User: The target is a bacterial transporter, or one domain of it: MSYLVATVKQIESCENLHIVAFDYRGQTLRMMSLDLADAIAIGTKVKLTIKPSHIALAKNFEGELSCSNQLQTTIVSITNGELLSAIKLDFLGTLLESIVTLSSSQRMDLRVGEEIVALIKASELSIDEVIND
The starting binder is this nanobody: QVQLVESGGGLVQAGGSLRLSCAASGFTFSYYSMAWYRQAPGKEREWVAAIGSGGRSTRYADSVKGRFTISRDNAKNTVYLQMNSLKPEDTAVYYCNVRIYDDSGEPREYWGQGTQVTVSA

Predicted starting complex, target first:
């Protein structure tokens, strides 16, 4: 699991559906939730979580992507297994992990030190806990 | 061994400017984001600014936005904080910070010794 501490900046609601925007060091992140706890309000500080298998990577891509979270990162390590590749990323001082297939890592020629865009759908971002104080 | 060494602090009058430097060694500097934090007496350490590995992505705390500029020179393994329009409230020890993965693949956080900035009314 990858974790990121952010502050609630905006909440848009329609019935039980909520689109929550967070601020992390000036970067906006978006989460879609069908089940937003009542304690979550603008200004609330939270620990966000993302599964490594839900972080996609884009390299040298031109066009538009539906993923709400498109994060500029740098690859800081690559660990290859038999079928999978674990890609560790630096995102403005938060360390994230993406797990992709080994064949995808090889096809994309991923290299340590390279800048790459991390893609996270709003539905794959979630709140792990509220941070008080 | 990772080392971060801050310099450039000092005493300055309100409205003045200072430029802080942080010399980094012991890791591949160009791979990692760098950050500045500060700690005023009796207060918790607070984030001030961050810069992405390529120097293109910069972010600032609201209290310093428009007054401070973070930059880096990857050829010199150095990150800078240009502080303009200084206020007494900016008085603090300023720290350089990096989070890196060590050889075991675990994230580690490193800090410099700090440099004192004192802004007189």
């Amino acid at each position: 699991m990858s974790y990121l501490v952010a502050t609630v900046k905006q909440i848009e609601s329609c019935e039980n559906l909520h689109i929550v925007a967070f601020d992390y060091r000036g970067q906006t992140l978006r989460m879609m939730s069908l089940d937003l706890a009542d304690a979550i309000a603008i200004g609330t500080k939270v620990k966000l979580t993302i599964k490594p298998s839900h972080i996609a990577l884009a390299k040298n891509f031109e066009g538009e992507l539906s993923c709400s979270n498109q994060l500029q990162t740098t690859i800081v390590s690559i660990t290859n297994g038999e079928l999978l590749s674990a890609i560790k990323l630096d995102f403005l001082g938060t360390l994230l992990e993406s797990i992709v297939t080994l064949s995808s890592s090889q096809r994309m020629d991923l290299r340590v030190g390279e800048e790459i865009v991390a893609l996270i759908k709003a539905s794959e971002l979630s709140i792990d806990e509220v941070i008080n104080d | 061994q990772v080392q971060l060494v801050e310099s450039g602090g000092g005493l300055v009058q309100a409205g003045g400017s200072l430029r802080l430097s942080c010399a980094a060694s012991g890791f591949t500097f160009s791979y990692y984001s760098m950050a500045w934090y500060r700690q005023a007496p009796g207060k918790e350490r607070e984030w001030v600014a961050a810069i992405g590995s390529g120097g293109r992505s910069t972010r600032y705390a609201d209290s310093v936005k428009g007054r401070f500029t973070i930059s880096r020179d990857n050829a010199k393994n150095t990150v800078y904080l240009q502080m303009n329009s200084l206020k007494p409230e900016d008085t603090a020890v300023y720290y350089c910070n990096v989070r890196i993965y060590d050889d075991s693949g675990e994230p580690r956080e490193y800090w410099g010794q700090g440099t004192q900035v004192t802004v007189s009314a």
Where do they meet?

Reply: On several target strands and neighbouring loops. Binder S33 and S53 hydrogen-bond to target D90 and T74 respectively, binder Y101 covers target V76, K88 and L95, and the framework reaches target R25. Numbering is sequential along each chain, not an antibody scheme. All structures and binding effects here are computed predictions, not laboratory measurements.

User: With that design as the baseline, what does S33H in CDR1 do?

Reply: This mutant is predicted to bind far worse. Binder S33 hydrogen-bonds to target D90 and the L92 backbone. Histidine gives no reliable pose, perhaps because its ring overfills that polar niche.

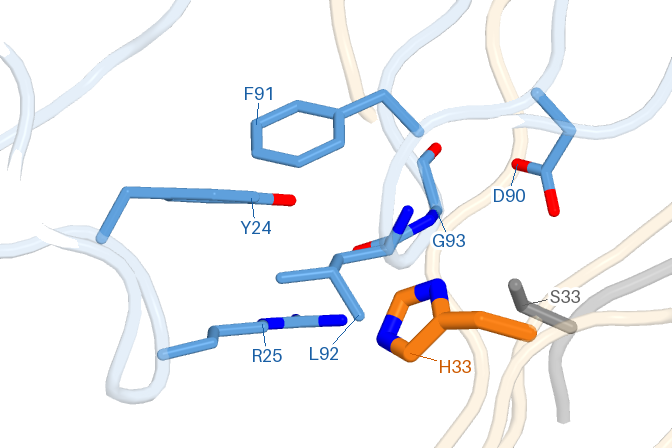
S33H is shown by target D90, L92 and G93, with the old side chain gray, the new one orange and target residues blue. These views use one predicted model apiece and draw its polar contacts as dashes; a bond that most other predictions lack is treated as absent in the text.

User: And Y32I in CDR1 with R99K in CDR3?

Reply: Predicted binding is greatly reduced. In the baseline, Y32 rests on target V76, while R99 hydrogen-bonds to the target's G93 backbone and touches its L95. The mutant has no dependable placement, and neither replacement can be blamed alone.

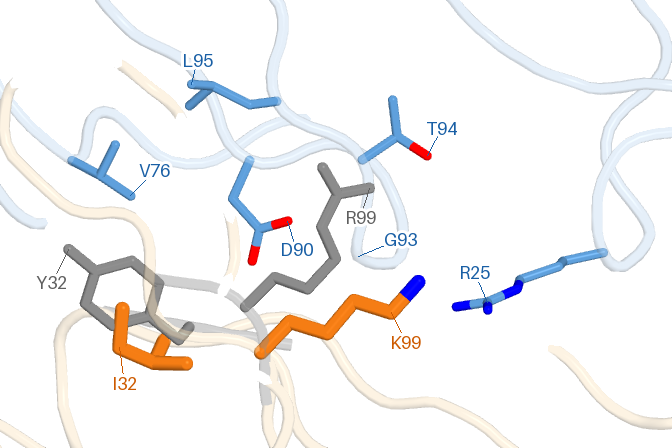
Y32I and R99K appear with target V76, G93 and L95.

User: What about S33V?

Reply: It is predicted to bind much worse, with no clear pose. Valine is fairly small, but it is branched and lacks serine's hydroxyl, so crowding or lost hydrogen bonding could be responsible.

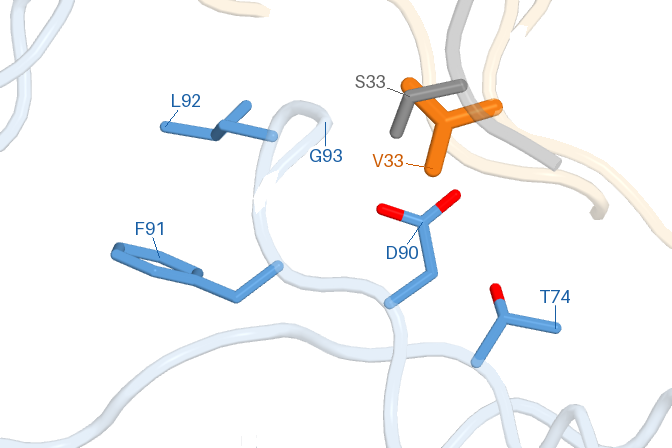
S33V is drawn beside target D90 and L92.

User: How does S53Q in CDR2 fare with Y101L in CDR3?

Reply: Predicted binding drops sharply, and the pose is uncertain. The pair removes both the serine bonded to target T74 and the ring covering target V76, K88 and L95. Either loss might matter.

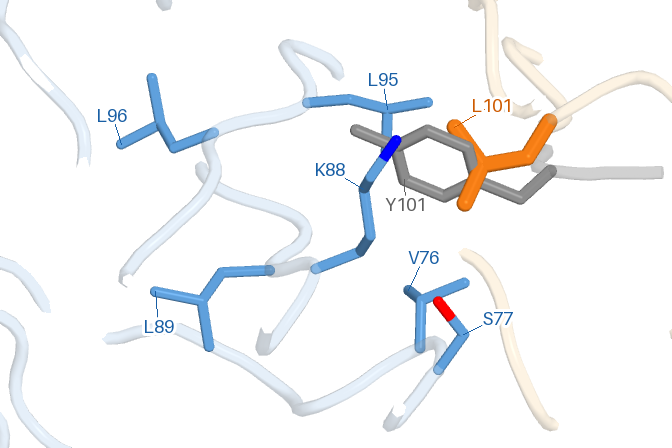
Y101L is shown among target V76, K88 and L95.

User: And Y101P alone?

Reply: This mutant is predicted to bind worse. Proline keeps contact with target L95 but loses V76 and K88, probably for lack of tyrosine's reach. New packing by binder W47 on target G26 and binder R99 on target G93 does not compensate.

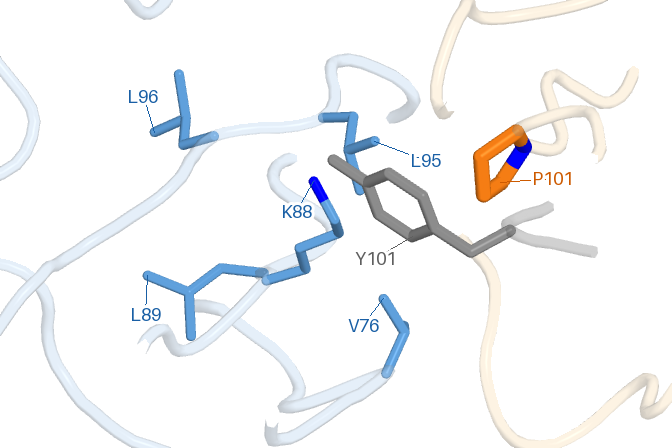
Y101P appears with target V76, K88 and L95.

User: What happens with S53D?

Reply: Predicted binding is much reduced. Binder S53 sits against target T74 and hydrogen-bonds to it. Aspartate yields no trustworthy pose, so a larger, charged group may fit poorly there.

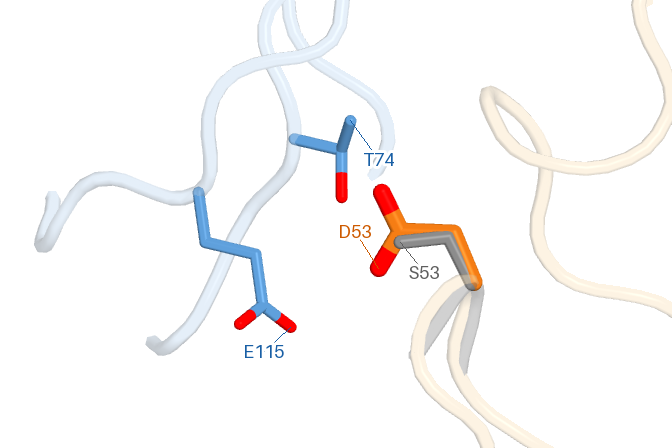
S53D is overlaid on the baseline pose near target T74 and E115.

User: And R99E?

Reply: It is predicted to bind far worse, without a settled pose. Arginine hydrogen-bonds to the target's G93 backbone. Glutamate reverses the charge and cannot donate such a bond, which may explain the loss.

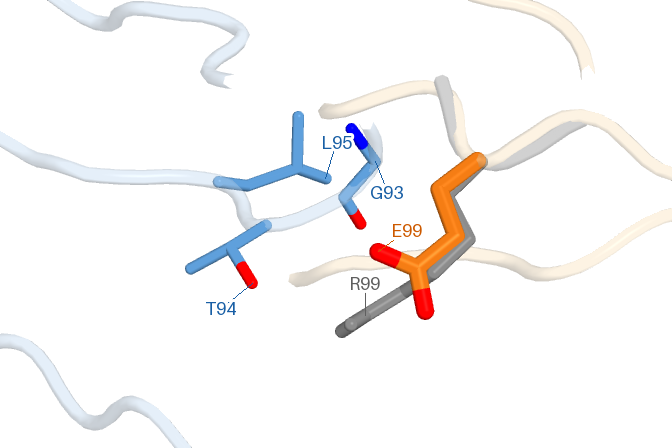
R99E is overlaid on the baseline pose near target G93 and L95.

User: What does S33R do?

Reply: Predicted binding falls steeply, and no convincing complex emerges. Together with histidine and valine, arginine suggests that the niche by target D90 and L92 needs something both small and polar.

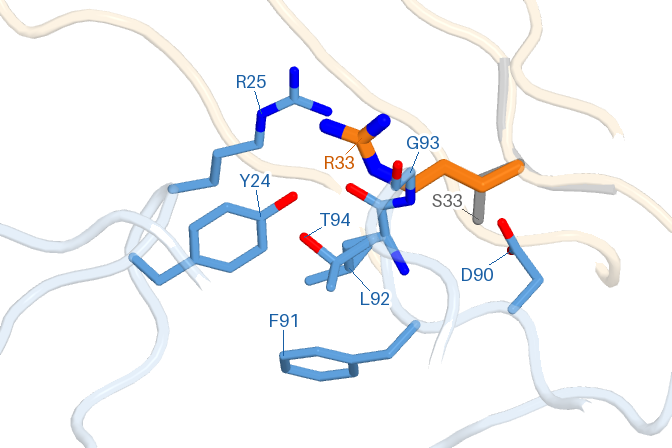
S33R is overlaid on the baseline pose near target D90, L92 and G93.

User: How about S57I in CDR2?

Reply: Predicted binding is improved, and this mutant becomes the baseline. Serine only grazes target L92, whereas isoleucine lies against target Q72 and E115, plausibly using the carbon stretches of those polar side chains. Other contacts adjust too: binder Y31 leaves target V112 and G113, and binder Y101 gains target G93.

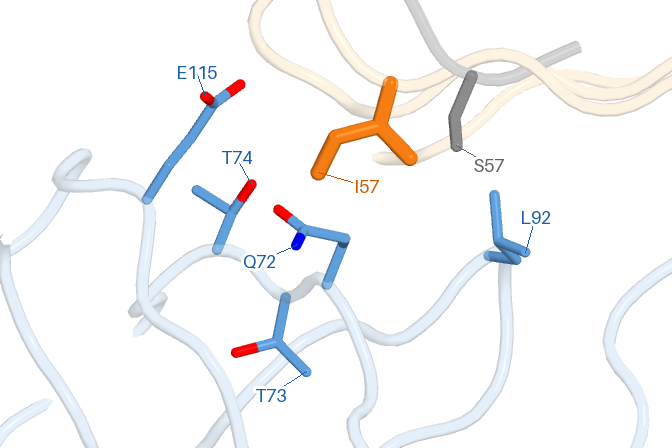
S57I is shown with target Q72, L92 and E115.

User: What about adding G52R in CDR2 and Y101T?

Reply: The mutant is predicted to bind worse, and it adopts a different pose. Binder G52 hardly meets target L92, but R52 reaches target I11 and L36 and bonds to the A37 and I40 backbone. Binder position 101 trades the target's G93 to L95 stretch for a hydrogen bond to its R30. The two effects cannot be separated.

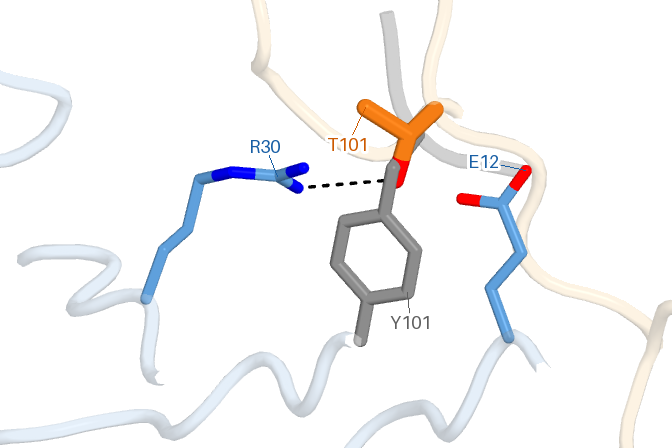
Y101T appears near target E12 and R30, with the old binder overlaid on the new pose.

User: And G54S in CDR2 with R99N?

Reply: This pair is predicted to bind better and joins S57I in the baseline. The pose shifts, and S54 hydrogen-bonds to target E115, where glycine has no lasting contact. In the previous baseline, R99 bonds to target Y24 but lies near the positive R25. N99 instead bonds to the target's G93 backbone and touches its L95, while binder Y31 regains target V112 and G113. The added bond, relief of repulsion or both may help.

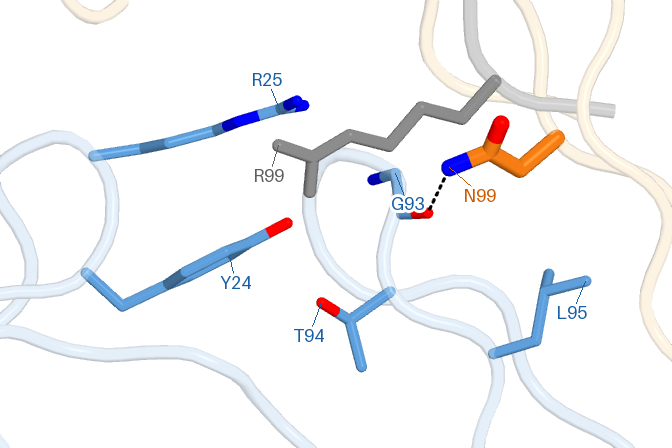
R99N is drawn with target Y24, R25, G93 and L95.

User: What does R59Y in CDR2 do?

Reply: Predicted binding is greatly reduced. Arginine lies against target R25 and G26. Tyrosine keeps G26, adds L92 and bonds to Q27, but loses R25, while binder Y31 loses target V76. Leaving R25 may matter, though the contacts hardly explain so large a drop.

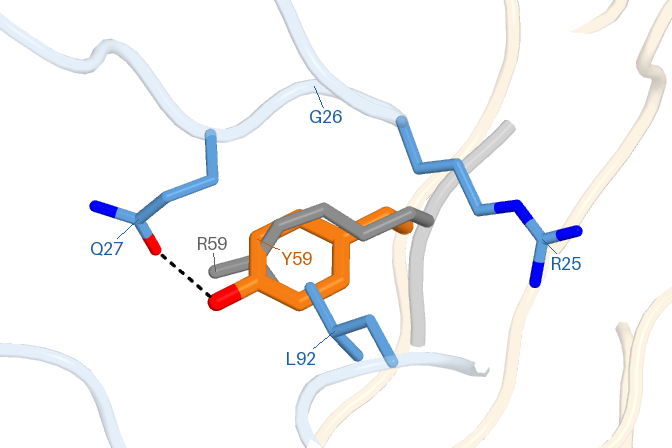
R59Y appears with target R25, G26, Q27 and L92.

User: And R59Q?

Reply: Predicted binding is essentially unchanged, so the baseline keeps R59. Glutamine preserves the packing against target R25 and G26, suggesting that a flexible side chain matters more here than positive charge.

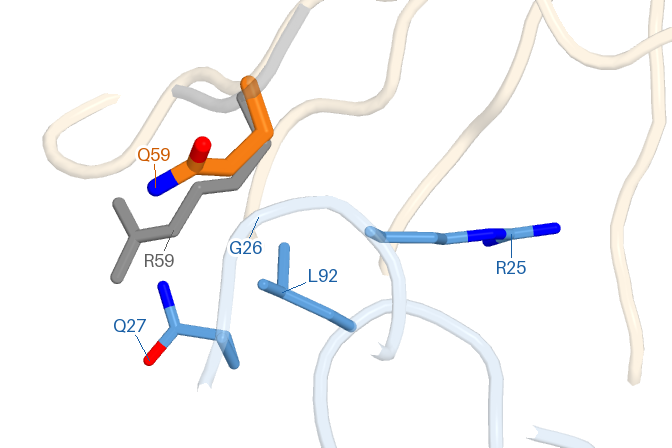
R59Q is shown beside target R25 and G26.

User: How about S33Q with G105F in CDR3?

Reply: The mutant is predicted to bind far worse and has no reliable pose. It gives up the serine bonded to target D90 and the glycine whose backbone bonds to target K88. Earlier replacements at binder position 33 make S33Q suspect, but G105F may contribute.

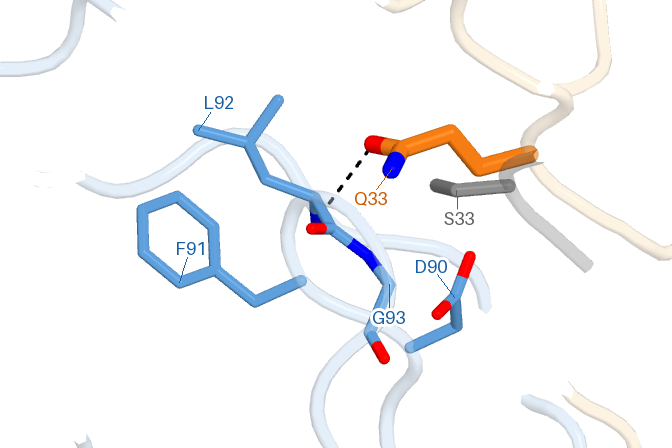
S33Q is drawn near target D90, L92 and G93.

User: What happens with Y101R?

Reply: Predicted binding is reduced. Arginine still touches target K88 and L95, but loses tyrosine's contact with V76 and its bond to the L96 backbone. It also brings a positive charge close to K88, probably adding repulsion.

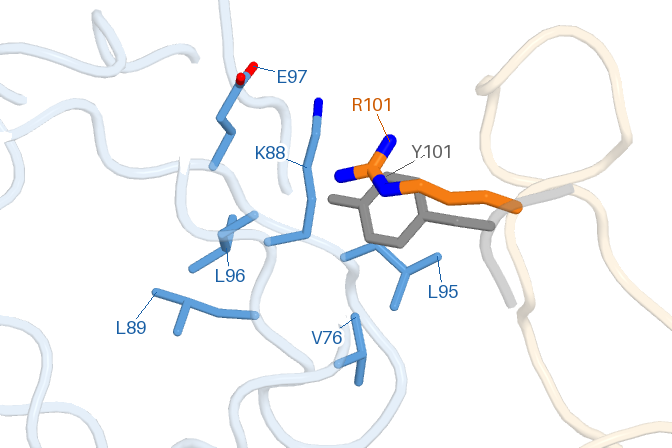
Y101R appears among target V76, K88, L95 and L96.

User: And Y32W?

Reply: It is predicted to bind much worse. Tryptophan retains target V76 and D90 but loses L95. Binder Y31, R59 and Y101 also lose contacts, so the larger ring may unsettle the wider interface.

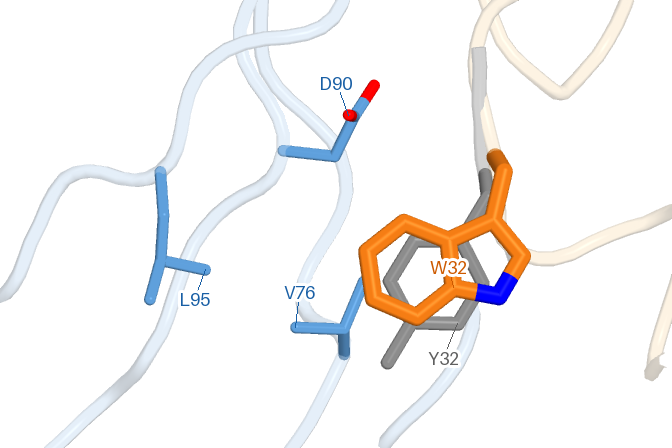
Y32W is shown with target V76, D90 and L95.

User: What about I100V in CDR3?

Reply: Predicted binding is improved, and the replacement enters the baseline. Both isoleucine and the smaller valine merely brush target L95, so the contacts do not explain the gain.

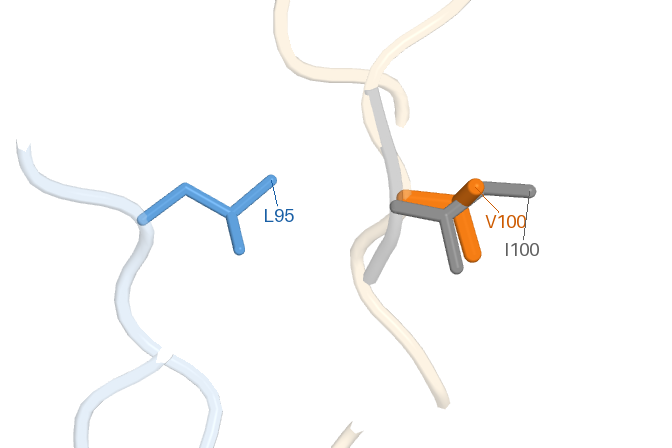
I100V is drawn beside target L95.

User: Which design is best overall?

Reply: The one carrying G54S, S57I, R99N and I100V, which has a confidently modelled interface and is predicted to bind far better than the start: QVQLVESGGGLVQAGGSLRLSCAASGFTFSYYSMAWYRQAPGKEREWVAAIGSSGRITRYADSVKGRFTISRDNAKNTVYLQMNSLKPEDTAVYYCNVNVYDDSGEPREYWGQGTQVTVSA

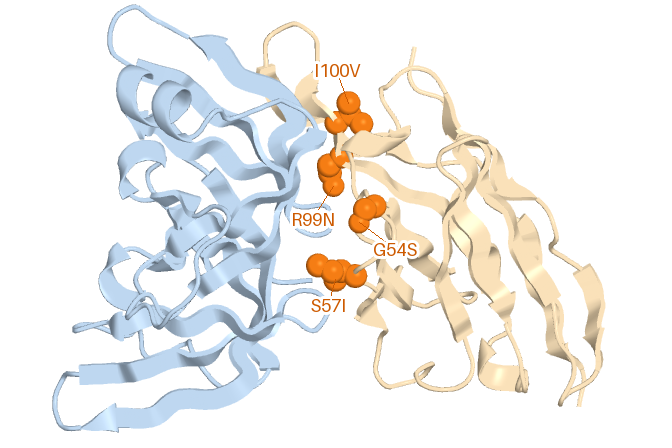
The whole final complex shows the target in pale blue, the binder in pale orange and the replaced side chains as orange spheres.

User: What does this target want from a binder?

Reply: The predictions favor small hydroxyl side chains at binder positions 33 and 53, bonded to target D90 and T74, and tyrosines at 32 and 101 over the hydrophobic target residues V76 and L95. In CDR2, they favor isoleucine at 57 against target Q72, and arginine or glutamine at 59 along target R25 and G26. Binder S54 and N99 are favored as a pair: the serine joins binder R56 at target E115, and the asparagine bonds to the target's G93 backbone. Valine is preferred to isoleucine at 100, for unclear reasons.

On the binder, they argue against larger residues at 33, acidic ones at 53 or 99, tryptophan at 32, tyrosine at 59, and giving up the ring at 101, including for a positive charge beside target K88.